User: The target is a zinc-finger-containing protein from Fimbriiglobus ruber: MSLFCPYCGSGAKLVLGRAIYADRWPNLSDKAFWACERYPTCDAYVGCHPGTETPLGRLANKELRGWKLKAHNSFDPLWKAKLAKRQREQGPDPKIRARGTGYQWLAGQLGIPVEQCHIGLFDADTCRRVVTLCEPYARRLHSRRAA

The starting nanobody, numbered sequentially, is: QVQLVESGGGSVQAGGSLRLSCAASGNTSSLSSFGWFRQAPGKEREGVAALISLIGLIYYADSVKGRFTVSLDNAKNTVYLQMNSLKPEDTALYYCAAGSKLNYDKQLKAEAYDYWGQGTQVTVSA

Folding the sequences together gives this model.
Amino acid sequence: MSLFCPYCGSGAKLVLGRAIYADRWPNLSDKAFWACERYPTCDAYVGCHPGTETPLGRLANKELRGWKLKAHNSFDPLWKAKLAKRQREQGPDPKIRARGTGYQWLAGQLGIPVEQCHIGLFDADTCRRVVTLCEPYARRLHSRRAA
Amino acid sequence: QVQLVESGGGSVQAGGSLRLSCAASGNTSSLSSFGWFRQAPGKEREGVAALISLIGLIYYADSVKGRFTVSLDNAKNTVYLQMNSLKPEDTALYYCAAGSKLNYDKQLKAEAYDYWGQGTQVTVSA
Repeated sequence: MSLFCPYCGSGAKLVLGRAIYADRWPNLSDKAFWACERYPTCDAYVGCHPGTETPLGRLANKELRGWKLKAHNSFDPLWKAKLAKRQREQGPDPKIRARGTGYQWLAGQLGIPVEQCHIGLFDADTCRRVVTLCEPYARRLHSRRAA
Repeated sequence: QVQLVESGGGSVQAGGSLRLSCAASGNTSSLSSFGWFRQAPGKEREGVAALISLIGLIYYADSVKGRFTVSLDNAKNTVYLQMNSLKPEDTALYYCAAGSKLNYDKQLKAEAYDYWGQGTQVTVSA
């Protein structure tokens, strides 16, 4: 299994979290990450699925990591707002169903297959489209909570 | 609807090299992954190499690691398999496969793929 850096075309290498964060995040120090071979000159990295060397997505530089956070902050509240309804319906796995419905809607808005529609997989342009699409609704939810 | 057409097969002596090509056409924007498979006479079809093009992740079977290299030309929608240091055991019908699903743990498994080519023959003589 090998992974390529989309920014510089170099390979990627497995490192421990301490190589990225030093002592800043002790709970990440022993977790596996894929980092660009040119790290830190090329600052791209991505975490792994727990207990595996499988990357969570493409290598992400600081810009993309920031856009993924913004995309999550704009999108996740929308499907979480539906979670209470799913719990009252008493069907199976209400969080999974609410999140799944949210991503089905998002995939339709973005014009991509639902199976490729996960923020962890997106590039910066796609994350920017998510923010533009979702932010007005997330802002309305925030105003309701403050009221 | 996706069509896959393999090319570049042929006969070489052991130690030689071949480059297989797989041209994808149709609704290729929906594709997230590609795979190379092979089937020798009397054997089960096996995964050789895979590329999750969406994230840049590449897998190789242990039997070809270090000898085979997969790559993608996005502009041409063409996946390549560079085969170096070929052995008689590499003799098989080689298939290109493509899919729109992400099956990280099954990328060398046929079930990960929705579309298949017709195959191209590779023969490696001693």

All structures and outcomes here are computed predictions, untested by experiment.

Binder Ser32 in CDR1 rests against target Gln116, and Leu102 in CDR3 against target Leu121. Is Ser32Leu/Leu102Asp predicted to be deleterious to binding?

Advisor: Yes, deleterious, so the starting design remains the baseline. No reliable binding pose emerges. A charged aspartate beside a hydrophobic leucine may be costly, but either substitution could be responsible.

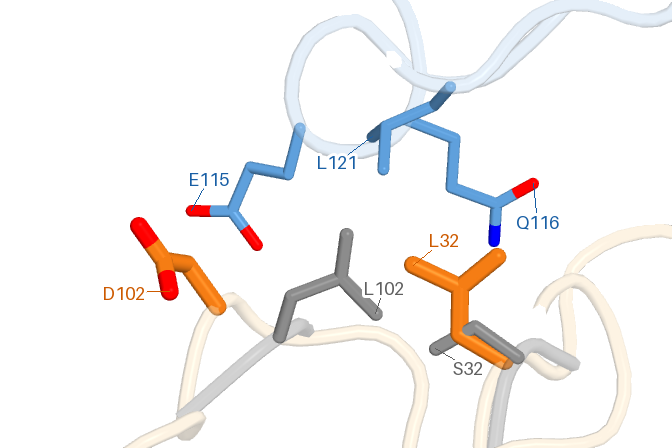
Ser32Leu/Leu102Asp is overlaid on the earlier pose near target Gln116 and Leu121, with old side chains gray, new ones orange and target residues blue. These views use one predicted model apiece and draw its polar contacts as dashes; the description keeps to bonds found in a majority of the models.

User: Binder Gly56 in CDR2 forms a backbone hydrogen bond with target Phe4. Is the Gly56Tyr variant expected to bind worse?

Advisor: No, better, and it becomes the baseline. Tyrosine keeps that bond and packs against target Phe4 and Pro6, probably covering nonpolar surface that glycine leaves bare.

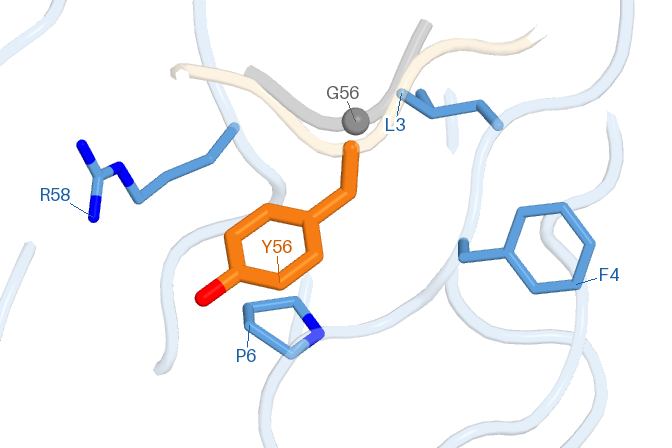
Gly56Tyr is shown with target Phe4 and Pro6.

User: Next to Tyr56, binder Leu57 contacts target Met1, Leu3 and Pro55. Is Tyr56Phe/Leu57Val a stronger predicted binder than the baseline?

Advisor: No, weaker. Phenylalanine keeps tyrosine's contacts and adds target Arg58, while valine loses Pro55. The missing hydroxyl or valine's branching near the backbone might matter, but the pair cannot separate them.

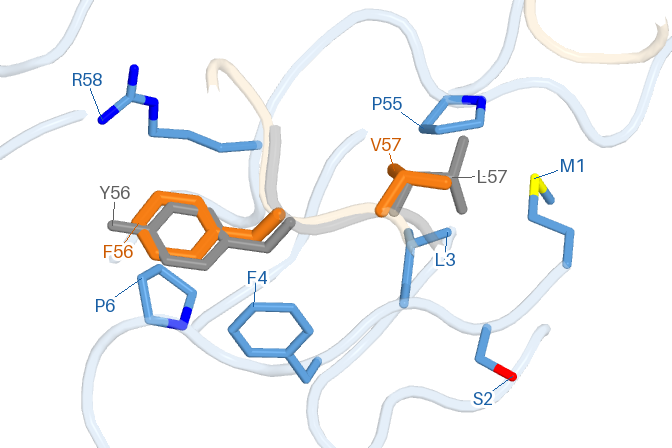
Tyr56Phe/Leu57Val is shown with target Met1, Leu3, Phe4, Pro6 and Pro55.

User: Would Leu57Phe, changing only that leucine, bind less well in the model?

Advisor: Yes, much less well. The complex can no longer be placed with confidence, suggesting that a rigid ring does not fit among target Met1, Leu3 and Pro55.

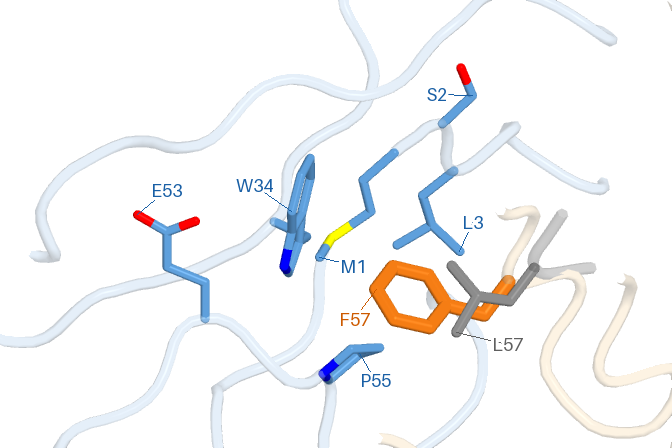
Leu57Phe is shown with target Met1, Leu3 and Pro55.

User: Binder Ser100 in CDR3 has a backbone hydrogen bond to target Gln116. What's the predicted binding outcome of Ser100Tyr?

Advisor: An improvement, and it joins Tyr56 in the baseline. The bond persists and nothing new is touched, so the contacts do not explain the gain.

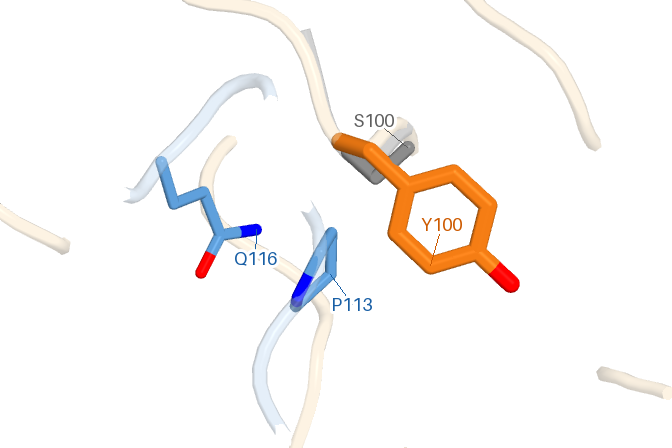
Ser100Tyr is shown with target Pro113 and Gln116.

User: Binder Leu102 still leans on target Leu121. Is Leu102Tyr deleterious to predicted binding?

Advisor: Yes, severely, leaving no dependable pose. Both replacements tried here carry a polar group, so this spot may prefer leucine's shape and purely nonpolar surface.

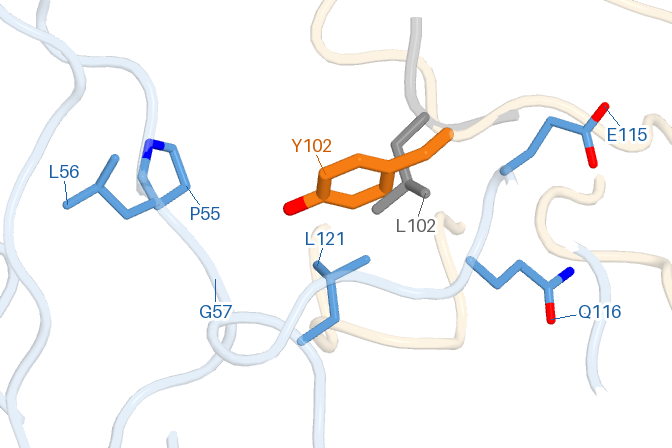
Leu102Tyr is shown with target Gln116 and Leu121.

User: Binder Ser32 touches target Gln116, and Tyr56 covers target Phe4 and Pro6. Is Ser32Gln/Tyr56Arg expected to bind worse?

Advisor: Yes, far worse, and its placement is uncertain. Arginine removes the helpful ring and may put positive charge near target Arg58, though Gln32 could also contribute.

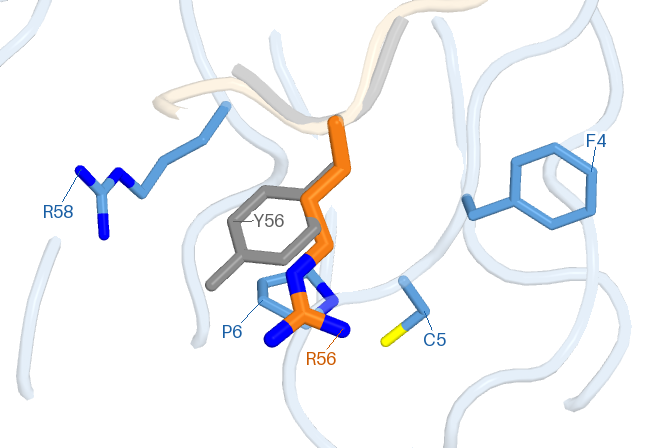
Tyr56Arg is shown with target Phe4, Pro6 and Arg58.

User: Binder Ile58 in CDR2 pairs backbones with target Ser2 and packs against Phe4. With Ser32 beside target Gln116 also changed, is Ser32Thr/Ile58Thr a stronger predicted binder?

Advisor: No, much weaker, with no trustworthy pose. Threonine may be too short to cover Phe4, but neither substitution is tested alone.

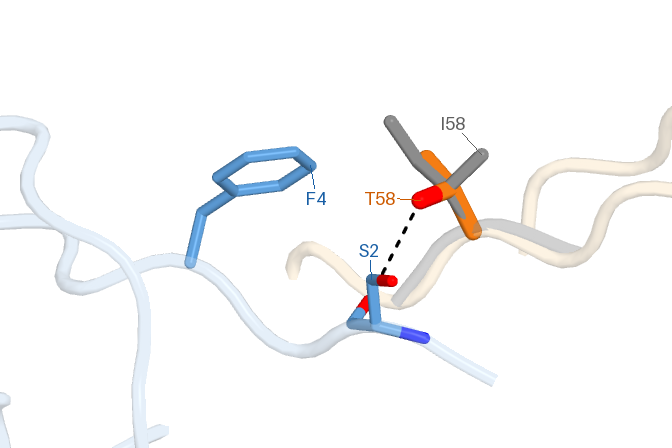
Ile58Thr is shown with target Ser2 and Phe4.

User: Binder Leu54 in CDR2 has a backbone hydrogen bond to target Arg58 and touches target Gln116 and Leu121. Would Leu54Trp be predicted to bind less well?

Advisor: Yes, by a wide margin. The model finds no convincing arrangement, perhaps because the large indole crowds those neighbors.

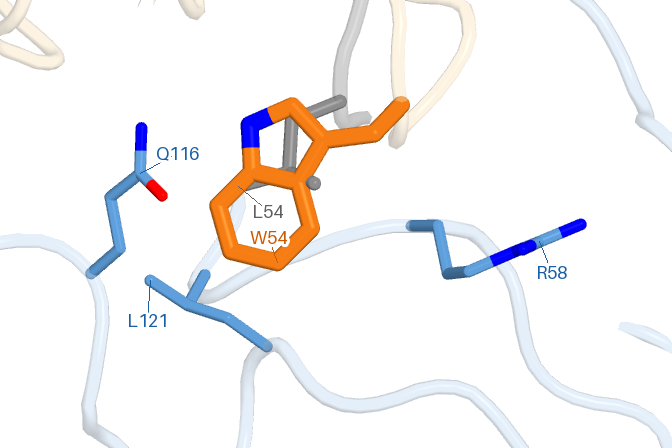
Leu54Trp is shown with target Arg58, Gln116 and Leu121.

User: What's the computed binding outcome of Leu57Ala, shortening the binder side chain that meets target Met1, Leu3 and Pro55?

Advisor: A large improvement, carried into the baseline. Alanine touches only Met1, and binder Ile55 loses its contact with target Arg58. Fewer contacts do not explain a gain, but a minimal side chain may let CDR2 settle against the target's strand in a way that leucine, phenylalanine and perhaps valine hinder.

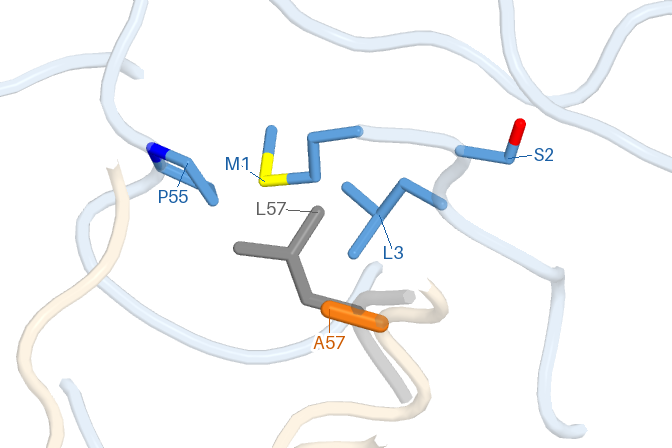
Leu57Ala is shown with target Met1, Leu3 and Pro55.

User: Binder Tyr100 holds the backbone bond to target Gln116. Is Tyr100Arg predicted to be deleterious?

Advisor: Yes, deleterious. The bond disappears, arginine only grazes target Glu115, and binder Ser30 loses contact with target Pro113. Tyrosine may support a loop shape that arginine does not.

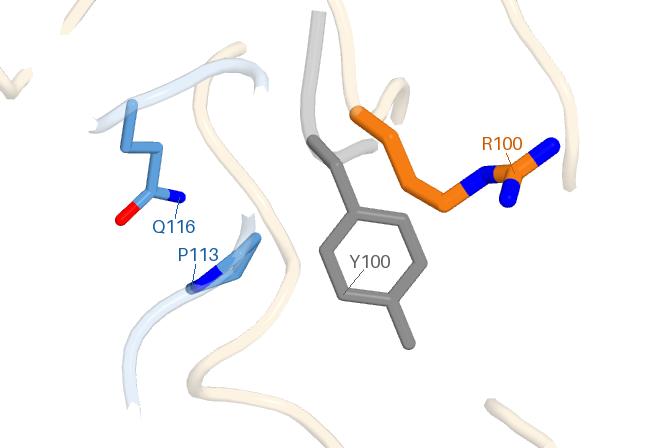
Tyr100Arg is shown with target Pro113 and Gln116.

User: Binder Leu54 still bonds to target Arg58 and touches Gln116 and Leu121. Is Leu54Ile going to bind worse in the model?

Advisor: No, about equally, and the baseline keeps leucine. Isoleucine retains the backbone bond but loses both packing contacts, suggesting that they matter less than avoiding excess bulk.

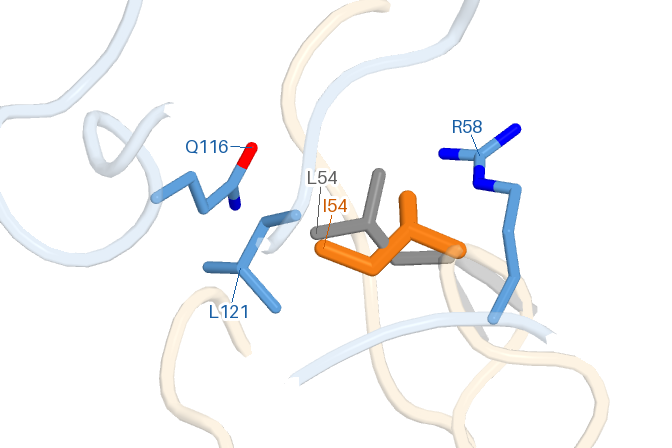
Leu54Ile is shown with target Arg58, Gln116 and Leu121.

User: Binder Tyr56 packs against target Phe4 and Pro6, while Asn103 in CDR3 has no consistent partner. Is Tyr56Gly/Asn103Ser a stronger predicted binder?

Advisor: No, far weaker. Glycine keeps the backbone bond to Phe4 but loses the packing, Ser103 makes no lasting contact, and binder Ile55 regains target Arg58. Since Gly56Tyr helps on its own, losing the ring is the likelier cause.

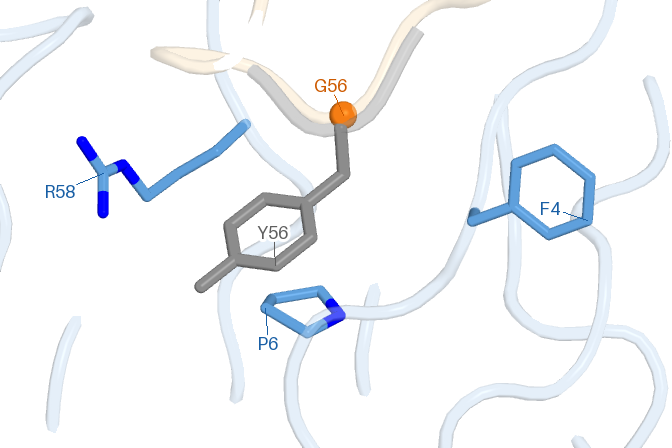
Tyr56Gly is shown with target Phe4 and Pro6.

User: Binder Ser30 in CDR1 touches target Pro113 and bonds through its backbone to Gln116, and Leu54 meets target Arg58, Gln116 and Leu121. Would Ser30Ala/Leu54Trp be expected to bind less well?

Advisor: Yes, much less well. Alanine preserves serine's contacts, while tryptophan keeps Arg58 and Gln116 but loses Leu121. Binder Ile55 and Tyr104 pick up target Arg58 and Pro55, respectively. Tryptophan's bulk is the main suspect, given its poor showing alone.

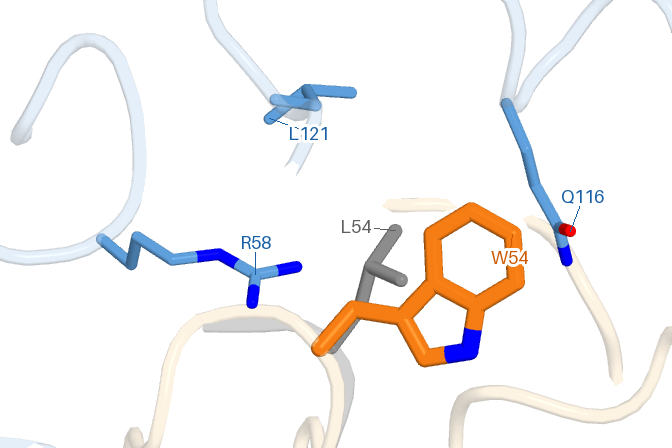
Leu54Trp is shown with target Arg58, Gln116 and Leu121.

User: Binder Ser32 now only brushes target Gln116, and Ile58 lies along target Ser2 and Phe4. What's the predicted binding outcome of Ser32Tyr/Ile58Gln?

Advisor: An improvement, and both enter the baseline. Tyrosine packs against Gln116, while glutamine keeps the backbone bond to Ser2 and the contact with Phe4. The ring may fill a gap, and glutamine may reach further than threonine, but neither can be credited separately.

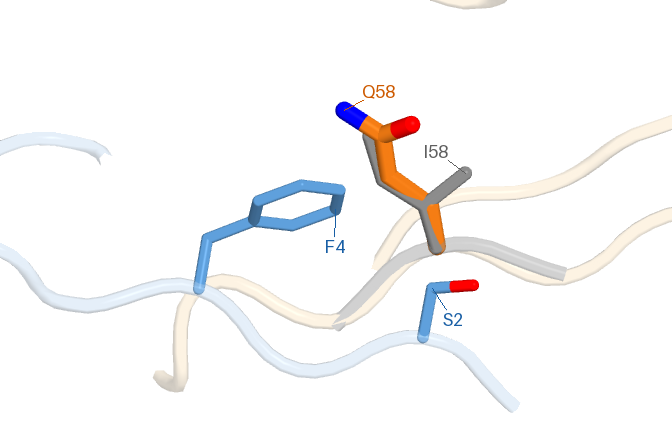
Ile58Gln is shown with target Ser2 and Phe4.

User: Which design is best overall, and what does this target want?

Advisor: The best is Ser32Tyr/Gly56Tyr/Leu57Ala/Ile58Gln/Ser100Tyr, with a confidently modelled interface and far better predicted binding than the start: QVQLVESGGGSVQAGGSLRLSCAASGNTSSLYSFGWFRQAPGKEREGVAALISLIYAQYYADSVKGRFTVSLDNAKNTVYLQMNSLKPEDTALYYCAAGYKLNYDKQLKAEAYDYWGQGTQVTVSA

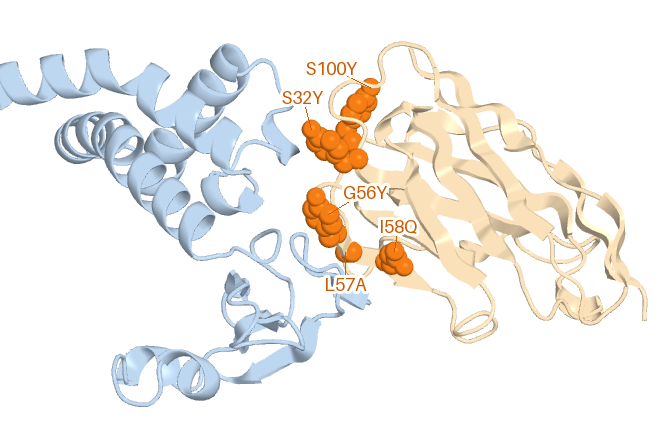
The whole final complex shows the target in pale blue, the binder in pale orange and the changed side chains as orange spheres.

The predictions favor a CDR2 that pairs with the target's N-terminal strand, through backbone bonds from binder positions 56 and 58 to target Phe4 and Ser2. They prefer tyrosine at 56 to cover Phe4 and Pro6, a small alanine at 57 beside Met1, and leucine or isoleucine at 54, whose backbone bonds to target Arg58.

Around target Gln116 and Leu121, they favor backbone bonds from binder Ser30 and Tyr100, with leucine kept at 102. Binder Tyr32 and Gln58 are supported only as a pair. The predictions argue against tryptophan at 54, losing the ring at 56, bulk at 57, arginine at 100, and tyrosine or possibly aspartate at 102.